Target, a phosphoglycerate mutase from Prymnesiophyceae (possibly a single domain): MRKRLLLLRHGQALHNPRAEARRAAGCSFDEFLHTMKEDDALDADLTPLGRQQAAAACNSVDGGAASLGIELIVASSLSRAIETAALAFPEAAAAGRDRFISLDCLCERSGWLLNAKRRPRDELVSRFPAVGFDLLTETDECWTEELEEEAACAQRGYEALLWVARRPESTIAVVAHGGIFHYLLSQHSKVSADAPTAARFGNAELRACTLCWKDEAAGTLRLEADESVQPSAMSGV

Starting minibinder, 69 residues: PDEKIDYTEEELEEINEEFDELVEEMEEMGGVDQDLGDRIKAVARKLYLADDLTYEQQDILKVVVHKVD

In silico complex, binder last:
């Protein structure tokens, strides 16, 4: 088995954009904290800049997003990742719900913050009618008031890679978050990724790699950089 | 506006270790009370003024302000 994966981190989201802007302008720590408190939004959405970043994610790809030949989009169930996927890959995103699938196991490190808690499934269906949500629970069962352990994030990220590895499609886009990519690429004993693939992601950074079984019976996976696709939103790390 | 503070590399390492220890306390407690929240904010302030507060640390700090402020 050899699959081409297109890994994409979501664009800038509403986590703390106001607090970050005020910090850059020199605000006091107390003003920073006050602004952060106002940013408490369930399942945080992309900012206008985040949507621009997402729409531009494939700008450096010869022939644009359509030339990537994406057969399946797999996205986190957090809205910012789903919207990023739709903006980055508009033709693939319109191909049908069986070709744009959302997975809970690709969500960002969960717990405590409402921006990491996804919406109920029927609300997501209403918001994103072009996406398949059949694999989601009715409500977010991962989020609690306790911070999720990094090992738990790595484990569910590995489970997402296993699910992807067992798909029949040869070219798959995986759209998620900086944290979950880091945990699944760098912190799981059954995942072996080279350094360019495992590096930290910038907002809306598109990265290509090849996914292979290292040992299918053991479920061990190998990811290696695919330099046929240029970095999109960032000028390297 | 607050003034930036230039900590040495060793001081920053100690401050980050202190932050990590406080996060461990939150995990063991299963939450945060006012005393722990005030201690986290005090350490986070040092990181903020040193321009060294990470996004991960900001997420912890955001939990603190929602639960105790």
């Amino acid at each position: 088995m050899r699959k081409r994966l297109l890994l994409l981190r979501h664009g800038q989201a509403l986590h703390n954009p106001r607090a970050e802007a005020r910090r850059a302008a020199g605000c006091s720590f107390d003003e920073f904290l006050h602004t952060m408190k106002e940013d408490d939004a369930l399942d945080a959405d992309l900012t206008p800049l985040g949507r621009q970043q997402a729409a531009a994610a494939c700008n450096s790809v010869d022939g644009g997003a359509a030339s990537l030949g994406i057969e399946l989009i797999v996205a986190s169930s957090l809205s910012r990742a789903i919207e990023t996927a739709a903006l980055a890959f508009p033709e693939a995103a319109a191909a049908g719900r069986d070709r744009f699938i959302s997975l809970d196991c690709l969500c960002e490190r969960s717990g405590w913050l409402l921006n990491a808690k996804r919406r109920p499934r029927d609300e997501l269906v209403s918001r994103f009618p072009a996406v398949g949500f059949d694999l989601l629970t009715e409500t977010d069962e991962c989020w609690t008031e306790e911070l999720e352990e990094e090992a738990a994030c790595a484990q569910r990220g590995y489970e997402a890679l296993l699910w992807v590895a067992r798909r029949p499609e040869s070219t798959i886009a995986v759209v998620a978050h900086g944290g979950i990519f880091h945990y699944l690429l760098s912190q799981h004993s059954k995942v072996s990724a080279d350094a360019p693939t495992a590096a930290r992601f910038g907002n809306a950074e598109l990265r290509a790699c090849t996914l292979c079984w290292k040992d299918e019976a053991a479920g061990t996976l190998r990811l290696e950089a695919d330099e046929s696709v240029q970095p999109s939103a960032m000028s390297g790390v | 506006p607050d003034e930036k503070i230039d900590y040495t590399e060793e001081e920053l390492e100690e401050i980050n270790e202190e932050f990590d220890e406080l996060v461990e306390e939150m995990e063991e407690m299963g939450g945060v009370d006012q005393d722990l929240g005030d201690r986290i904010k005090a350490v986070a302030r040092k990181l903020y003024l040193a321009d060294d507060l990470t996004y991960e640390q900001q997420d912890i700090l955001k939990v603190v302000v929602h639960k105790v402020d």

The site centred on a helical stretch of the target bearing Phe29, Phe32, Leu33 and Met36, flanked by Glu20, Arg23 and Lys37. Nearby target loops presented His15, Asn16, Trp112 and Leu113. The binder engaged it mainly through its second and third helices. All structures and effects on binding were computed, not measured. Each trial applied swaps to the binder's parent sequence, the best design up to that point.

Trial 1 changed glycine 30 to lysine, arginine 45 to lysine, tyrosine 48 to glutamine and lysine 67 to tyrosine. Gly30 and Lys67 contributed little contact, and Arg45 lay against target Phe29. Tyr48 packed against target Arg23, Ser28, Phe29 and Phe32 and hydrogen-bonded to the Cys27 backbone. Predicted binding was weaker, and the variant could not be placed reliably. Losing the well-connected tyrosine ring was a plausible cause.

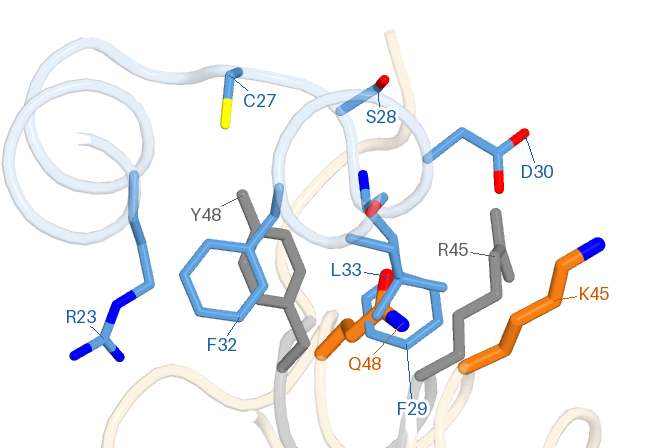
Tyrosine 48 to glutamine and arginine 45 to lysine, overlaid on the parent pose near target Arg23, Phe29 and Phe32, with old side chains gray, new ones orange and target residues blue. Dashes in these pictures mark polar contacts in a single prediction; only those that persist from model to model count as bonds in the text.

Trial 2 swapped lysine 41 to valine and alanine 44 to tyrosine, at second-helix positions touching target Leu33 and Phe29, respectively. The pair was predicted to diminish binding. No dependable pose emerged, perhaps because a tyrosine could not fit where alanine had met Phe29.

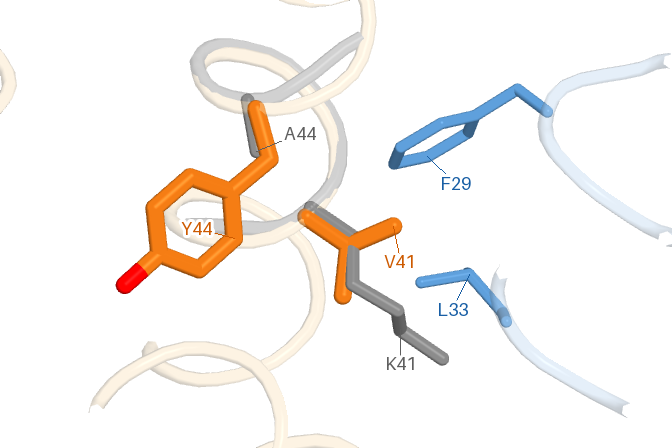
Lysine 41 to valine and alanine 44 to tyrosine, overlaid on the parent pose beside target Phe29 and Leu33.

Trial 3 changed glutamine 58 to arginine and lysine 62 to glutamate in the third helix. Gln58 had hydrogen-bonded to target Glu20 and touched Phe32 and Met36. Lys62 had bonded to target Asn16 and the His15 and Asp39 backbones, and lain against Met36 and Leu113. Predicted affinity was higher, and both swaps entered the parent sequence. Arg58 formed a salt bridge with Glu20, although it approached the like-charged Arg23, while Glu62 hydrogen-bonded to His15 and Asn16. Either polar pairing could have supplied the gain.

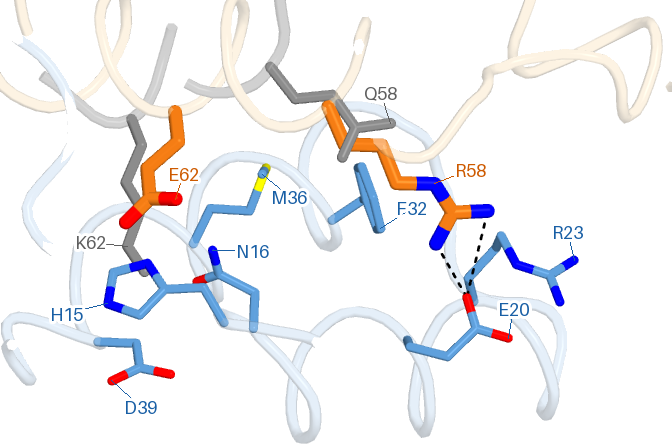
Lysine 62 to glutamate and glutamine 58 to arginine, with target His15, Asn16, Glu20 and Arg23.

Trial 4 swapped glutamate 62 to isoleucine and valine 65 to isoleucine. Glu62 held the bonds to target His15 and Asn16, and Val65 rested on Leu33, Met36 and Lys37. The swaps were predicted to be damaging. Ile65 kept the same partners, whereas Ile62 merely packed against target Asn16, Met36 and Leu113, suggesting that nonpolar contact had not compensated for the lost hydrogen bonds.

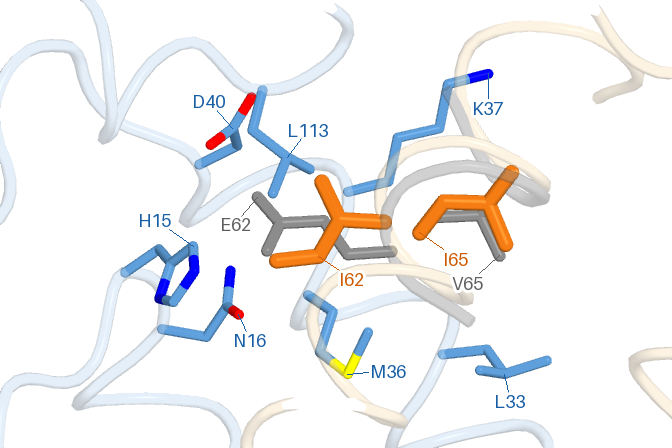
Glutamate 62 and valine 65 to isoleucine, near target His15, Asn16, Leu33 and Met36.

Trial 5 changed tyrosine 55 to arginine, arginine 58 to alanine, leucine 61 to tyrosine and valine 65 to serine. Tyr55 had touched target Gln12 and Leu14, Arg58 had paired with Glu20, and Leu61 and Val65 had covered Leu33 and Met36. Predicted binding was much weaker, with no trustworthy pose. Much of the third helix's contact face had changed at once, so no swap could be singled out.

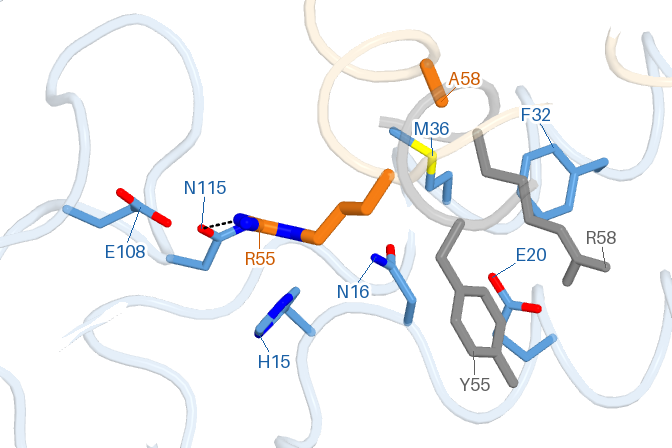
Tyrosine 55 to arginine and arginine 58 to alanine, with target His15, Glu20 and Phe32.

In trial 6, the swaps were glycine 31 to leucine and tyrosine 55 to histidine. Gly31 only grazed target Trp112, while Tyr55 lay on Gln12 and Leu14. Predicted affinity fell. Leu31 added no appreciable contact, and His55 retained Gln12 but lost Leu14. The smaller, more polar ring may have covered this loop less well.

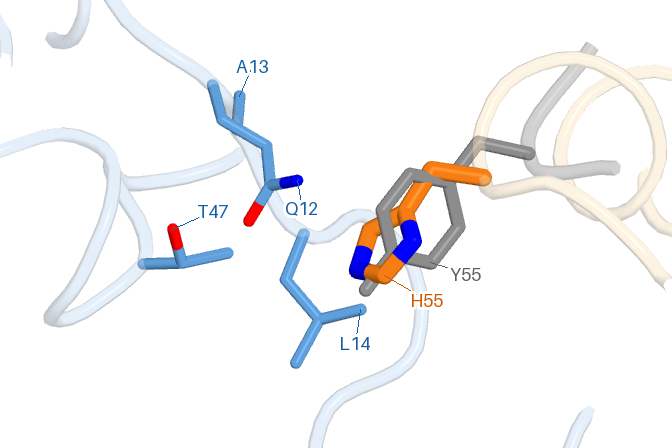
Tyrosine 55 to histidine, beside target Gln12 and Leu14.

Trial 7 combined aspartate 2 to asparagine, glutamate 27 to lysine, alanine 44 to arginine and arginine 45 to phenylalanine. Asp2 had touched target Ser28 and bonded to the Phe29 backbone, Glu27 had contacted Trp112, and Ala44 and Arg45 had bordered Phe29. The set was predicted to diminish binding sharply, and the pose was uncertain. As in trial 2, a large residue at position 44 may have crowded Phe29.

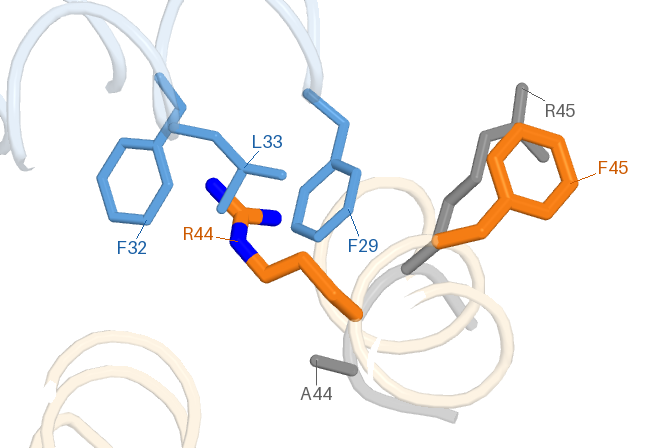
Arginine 45 to phenylalanine and alanine 44 to arginine, superposed on the parent pose near target Phe29, Phe32 and Leu33.

Trial 8 swapped aspartate 2 to glutamine and tyrosine 48 to phenylalanine, at positions that hydrogen-bonded to the target backbone at Phe29 and Cys27, respectively. Predicted affinity was far lower, and no convincing complex formed in the model. Phenylalanine keeps the ring but lacks the hydroxyl, and glutamine lacks aspartate's charge. Either loss could have loosened the hold on this backbone segment.

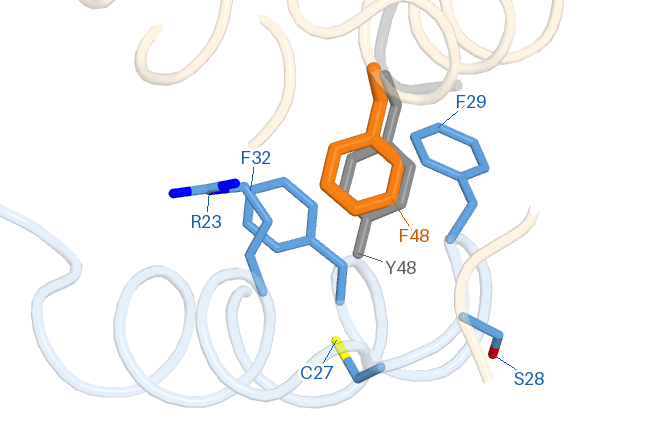
Tyrosine 48 to phenylalanine, superposed on the parent pose with target Arg23, Cys27 and Phe32.

Trial 9 changed arginine 58 to tyrosine, leucine 61 to phenylalanine, lysine 67 to asparagine and aspartate 69 to tyrosine. Arg58 had paired with target Glu20, Leu61 had packed against Phe29, Leu33 and Met36, Lys67 had brushed Trp112, and Asp69 had contacted Lys37. The combination was predicted to be severely damaging and gave no reliable placement. Aromatic rings at positions 58 and 61 may have been too bulky.

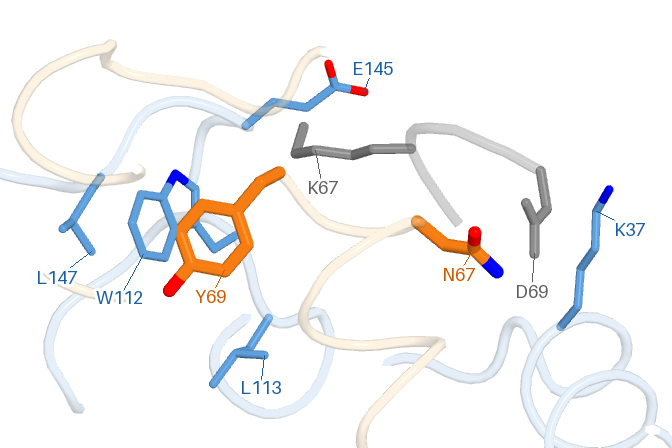
Aspartate 69 to tyrosine and lysine 67 to asparagine, overlaid on the parent pose near target Lys37, Trp112 and Glu145.

Trial 10 swapped glutamate 27 to lysine, tyrosine 48 to methionine, leucine 53 to isoleucine and leucine 61 to isoleucine. Glu27 had touched target Trp112, Leu53 had grazed Phe32, and Tyr48 and Leu61 had both packed against Phe29 and its neighbours. Predicted binding weakened greatly, leaving the pose unresolved. Methionine offers neither ring nor hydroxyl, and isoleucine branches closer to the backbone than leucine, so both may have fitted poorly.

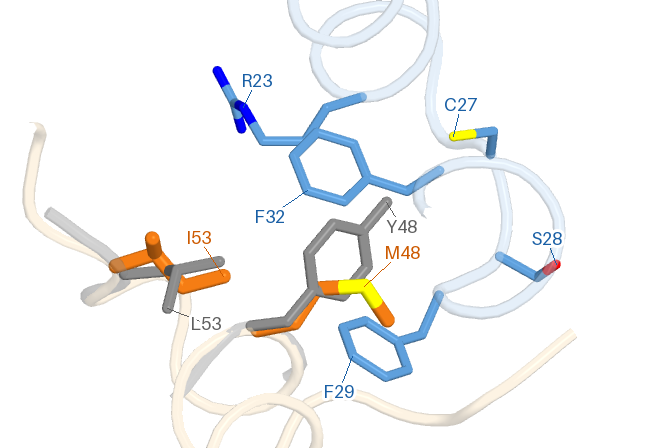
Tyrosine 48 to methionine and leucine 53 to isoleucine, overlaid on the parent pose by target Arg23, Phe29 and Phe32.

Trial 11 changed lysine 41 to valine, aspartate 59 to isoleucine, glutamate 62 to asparagine and valine 65 to glutamate. Lys41 had contacted target Leu33, Asp59 had touched Leu113, Glu62 had bonded to His15 and Asn16, and Val65 had covered Leu33, Met36 and Lys37. Predicted affinity was lower. Val41 met target Phe29 and Ile59 met His15, but Asn62 bonded only to Asn16 and Glu65 touched only Leu33. Binder Asp51 also lost its salt bridge to target Arg23. These losses probably outweighed the new contacts.

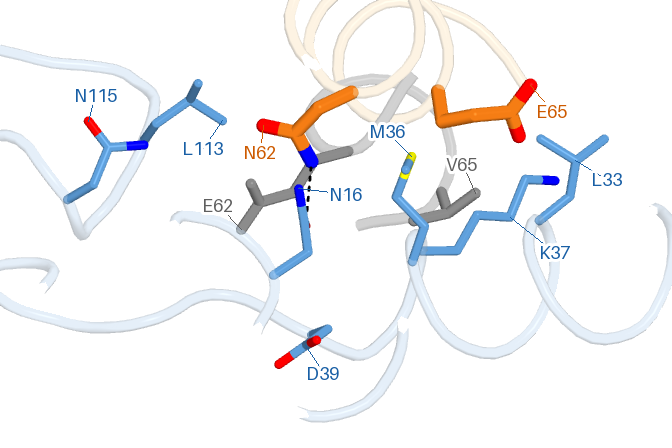
Glutamate 62 to asparagine and valine 65 to glutamate, with target Asn16, Leu33, Met36 and Lys37.

Trial 12 swapped aspartate 2 to glutamate, glutamate 27 to aspartate, tyrosine 55 to phenylalanine and glutamate 62 to glutamine. The original residues had engaged, in order, target Ser28 and Phe29; Trp112; Gln12 and Leu14; and His15 and Asn16. The swaps were predicted to be tolerated, with essentially no change, and were not retained. Glu2 and Phe55 preserved their contacts, while Asp27 left Trp112 and neared the like-charged target Glu150. Gln62 bonded to target Asn16 and the Met36 and Asp39 backbones. Neither the hydroxyl at 55 nor the charge at 62 appeared essential.

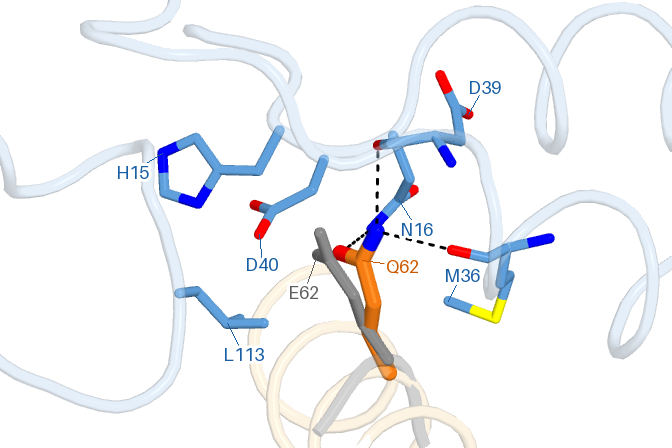
Glutamate 62 to glutamine, with target His15, Asn16, Met36 and Asp39.

Trial 13 changed proline 1 to methionine, valine 43 to leucine, arginine 58 to glutamine and histidine 66 to lysine. Pro1 had skimmed target Gly26, and Val43 had no consistent partner. Arg58 had paired with target Glu20 close to Arg23, and His66 had touched Lys37 and bonded to the Met36 backbone. The set was predicted to boost binding greatly and became the parent sequence. Gln58 hydrogen-bonded to Glu20, Lys66 bonded to the target's Asp39 backbone, and binder Tyr55 gained contact with target Glu20 and Thr47. Met1 and Leu43 made no lasting contact. Relief of repulsion from Arg23 may have helped, though no swap was tested alone.

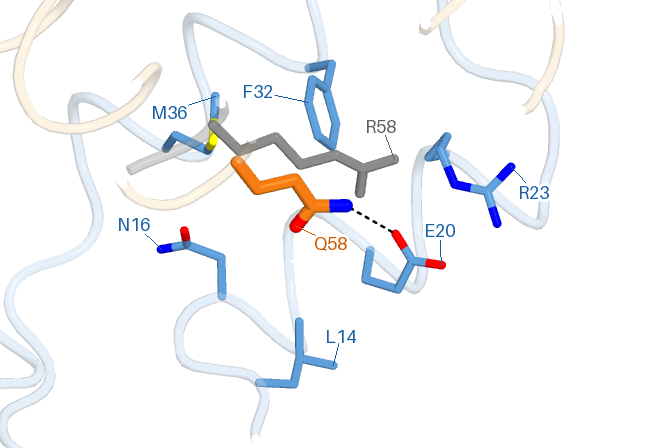
Arginine 58 to glutamine, with target Glu20, Arg23 and Phe32.

Trial 14 swapped glutamate 56 to histidine and valine 63 to phenylalanine. Glu56 had formed a salt bridge with target Arg9, and Val63 had packed against Trp112 and Leu113. Predicted binding was far weaker. His56 found no stable partner, Phe63 touched only Trp112, and binder Lys67 lost contact with that residue. The broken salt bridge and an oversized ring were both plausible causes.

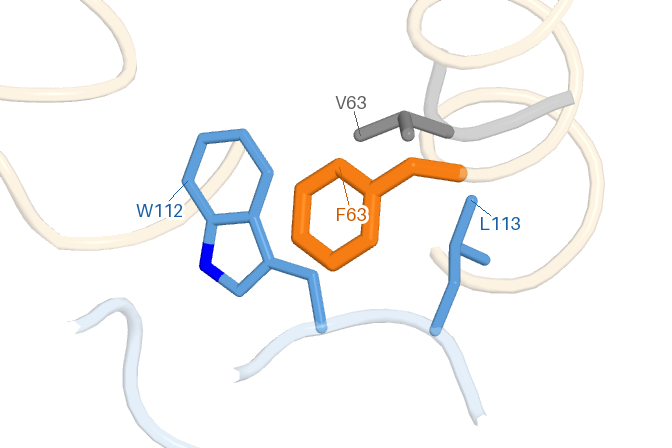
Valine 63 to phenylalanine, beside target Trp112 and Leu113.

Trial 15 changed leucine 61 to valine and valine 63 to glycine. Leu61 had sat among target Phe29, Phe32, Leu33 and Met36, and Val63 against Trp112 and Leu113. Predicted affinity dropped steeply. Both smaller residues scarcely reached the target, and new polar contacts elsewhere did not compensate. Lost hydrophobic packing was the likely reason, and glycine may also have destabilized the helix.

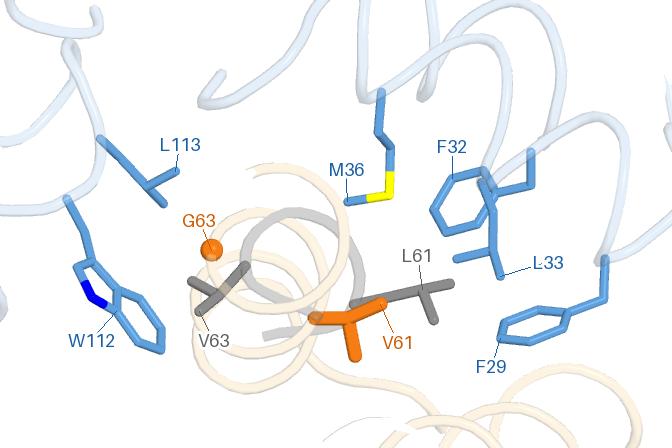
Leucine 61 to valine and valine 63 to glycine, with target Phe29, Leu33, Met36, Trp112 and Leu113.

Trial 16 swapped aspartate 2 to asparagine and tyrosine 48 to leucine. Asp2 had bonded to the target's Phe29 backbone, and Tyr48 to the Cys27 and Ser28 backbones while packing against Arg23, Phe29 and Phe32. The pair was predicted to be highly damaging, and no credible pose was obtained. Leucine's side chain cannot hydrogen-bond, but its effect could not be separated from the lost charge at position 2.

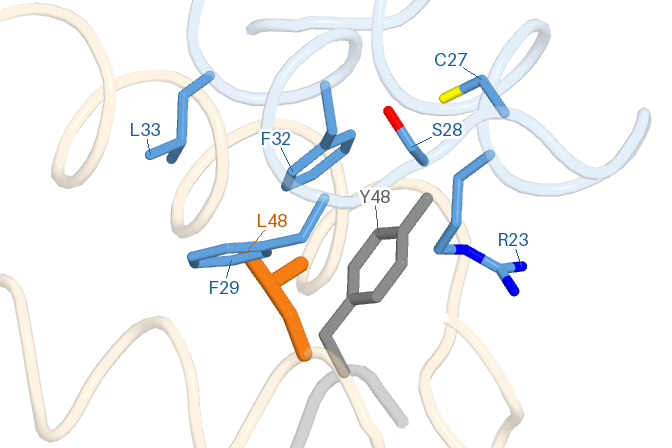
Tyrosine 48 to leucine, superposed on the parent pose near target Cys27, Ser28, Phe29 and Phe32.

Trial 17 changed aspartate 2 to asparagine, glutamate 27 to isoleucine, tyrosine 48 to glutamate and glutamate 62 to aspartate. Asp2 and Tyr48 had held target Cys27 to Phe29, Glu27 had grazed Trp112, and Glu62 had bonded to His15 and Asn16. Predicted binding was much weaker. The binder adopted a different pose, with Ile27 against target Leu14, Phe32 and Met36 and the other swapped residues disengaged. The new hydrophobic contact apparently could not replace the original anchors.

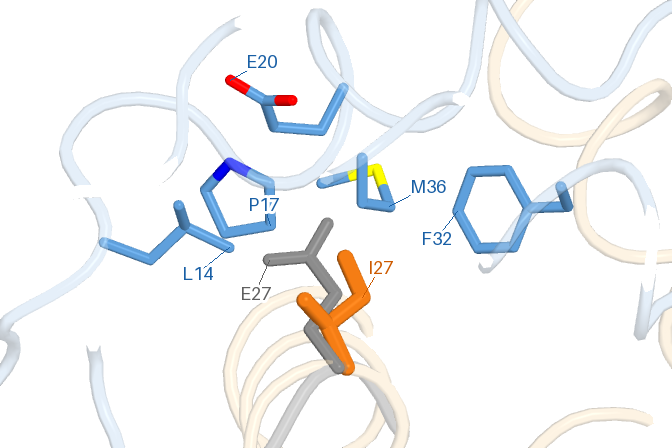
Glutamate 27 to isoleucine, with the parent binder overlaid on the new pose, near target Leu14, Phe32 and Met36.

Trial 18 swapped methionine 26 to valine and valine 65 to threonine. Met26 had touched target Trp112, and Val65 had touched Leu33 and Lys37. The swaps were predicted to diminish binding. Val26 still reached Trp112, but Thr65 lost Lys37, and binder Asp59 traded its hydrogen bond with target Asn115 for one with His15. A hydroxyl at position 65 may have suited the nonpolar surroundings poorly.

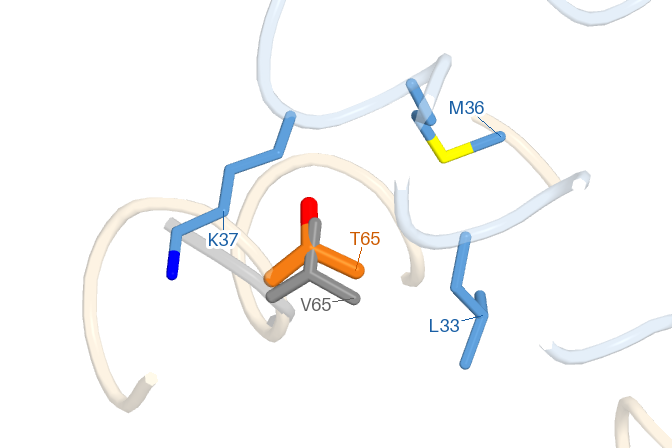
Valine 65 to threonine, with target Leu33, Met36 and Lys37.

The best design came from trial 13. It differed from the start by Met1, Leu43, Glu62 and Lys66, and had much higher predicted affinity and a confidently modelled interface.

Final sequence: MDEKIDYTEEELEEINEEFDELVEEMEEMGGVDQDLGDRIKALARKLYLADDLTYEQQDILEVVVKKVD

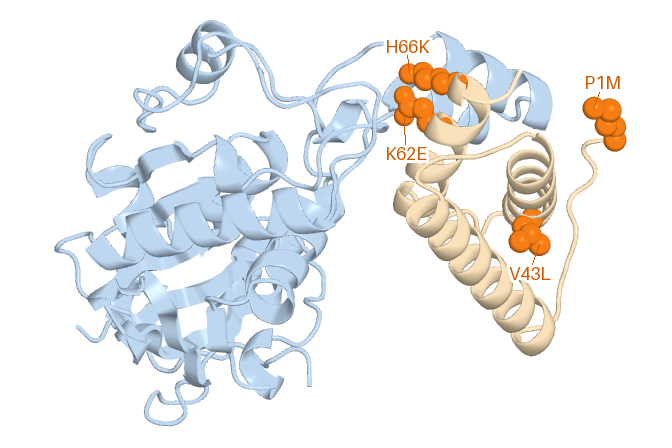
The final complex, with the target pale blue, the binder pale orange and side chains differing from the start as orange spheres.

For this target, the predictions favored close-fitting hydrophobic residues surrounded by polar anchors, although every swap was judged in combination with others. Binder Leu61 filled the patch formed by target Phe29, Phe32, Leu33 and Met36, supported by a small Ala44 and a nonpolar Val65, while binder Val63 covered target Trp112 and Leu113. Binder Tyr48 supplied both ring packing and bonds to the target backbone, and every variant replacing it ranked lower. An acidic residue at binder position 2 held the same backbone segment.

Around this core, the predictions favored tyrosine or phenylalanine at binder position 55, glutamine at 58 facing target Glu20, glutamate or glutamine at 62 facing Asn16, and lysine at 66 near the Asp39 backbone. Binder Asp51 and Glu56 paired with target Arg23 and Arg9. The predictions argued against bulk at binder position 44, larger or smaller residues at 61 and 63, polar residues at 65, and short or nonpolar residues at 62. More tentatively, they disfavored positive charge beside target Arg23.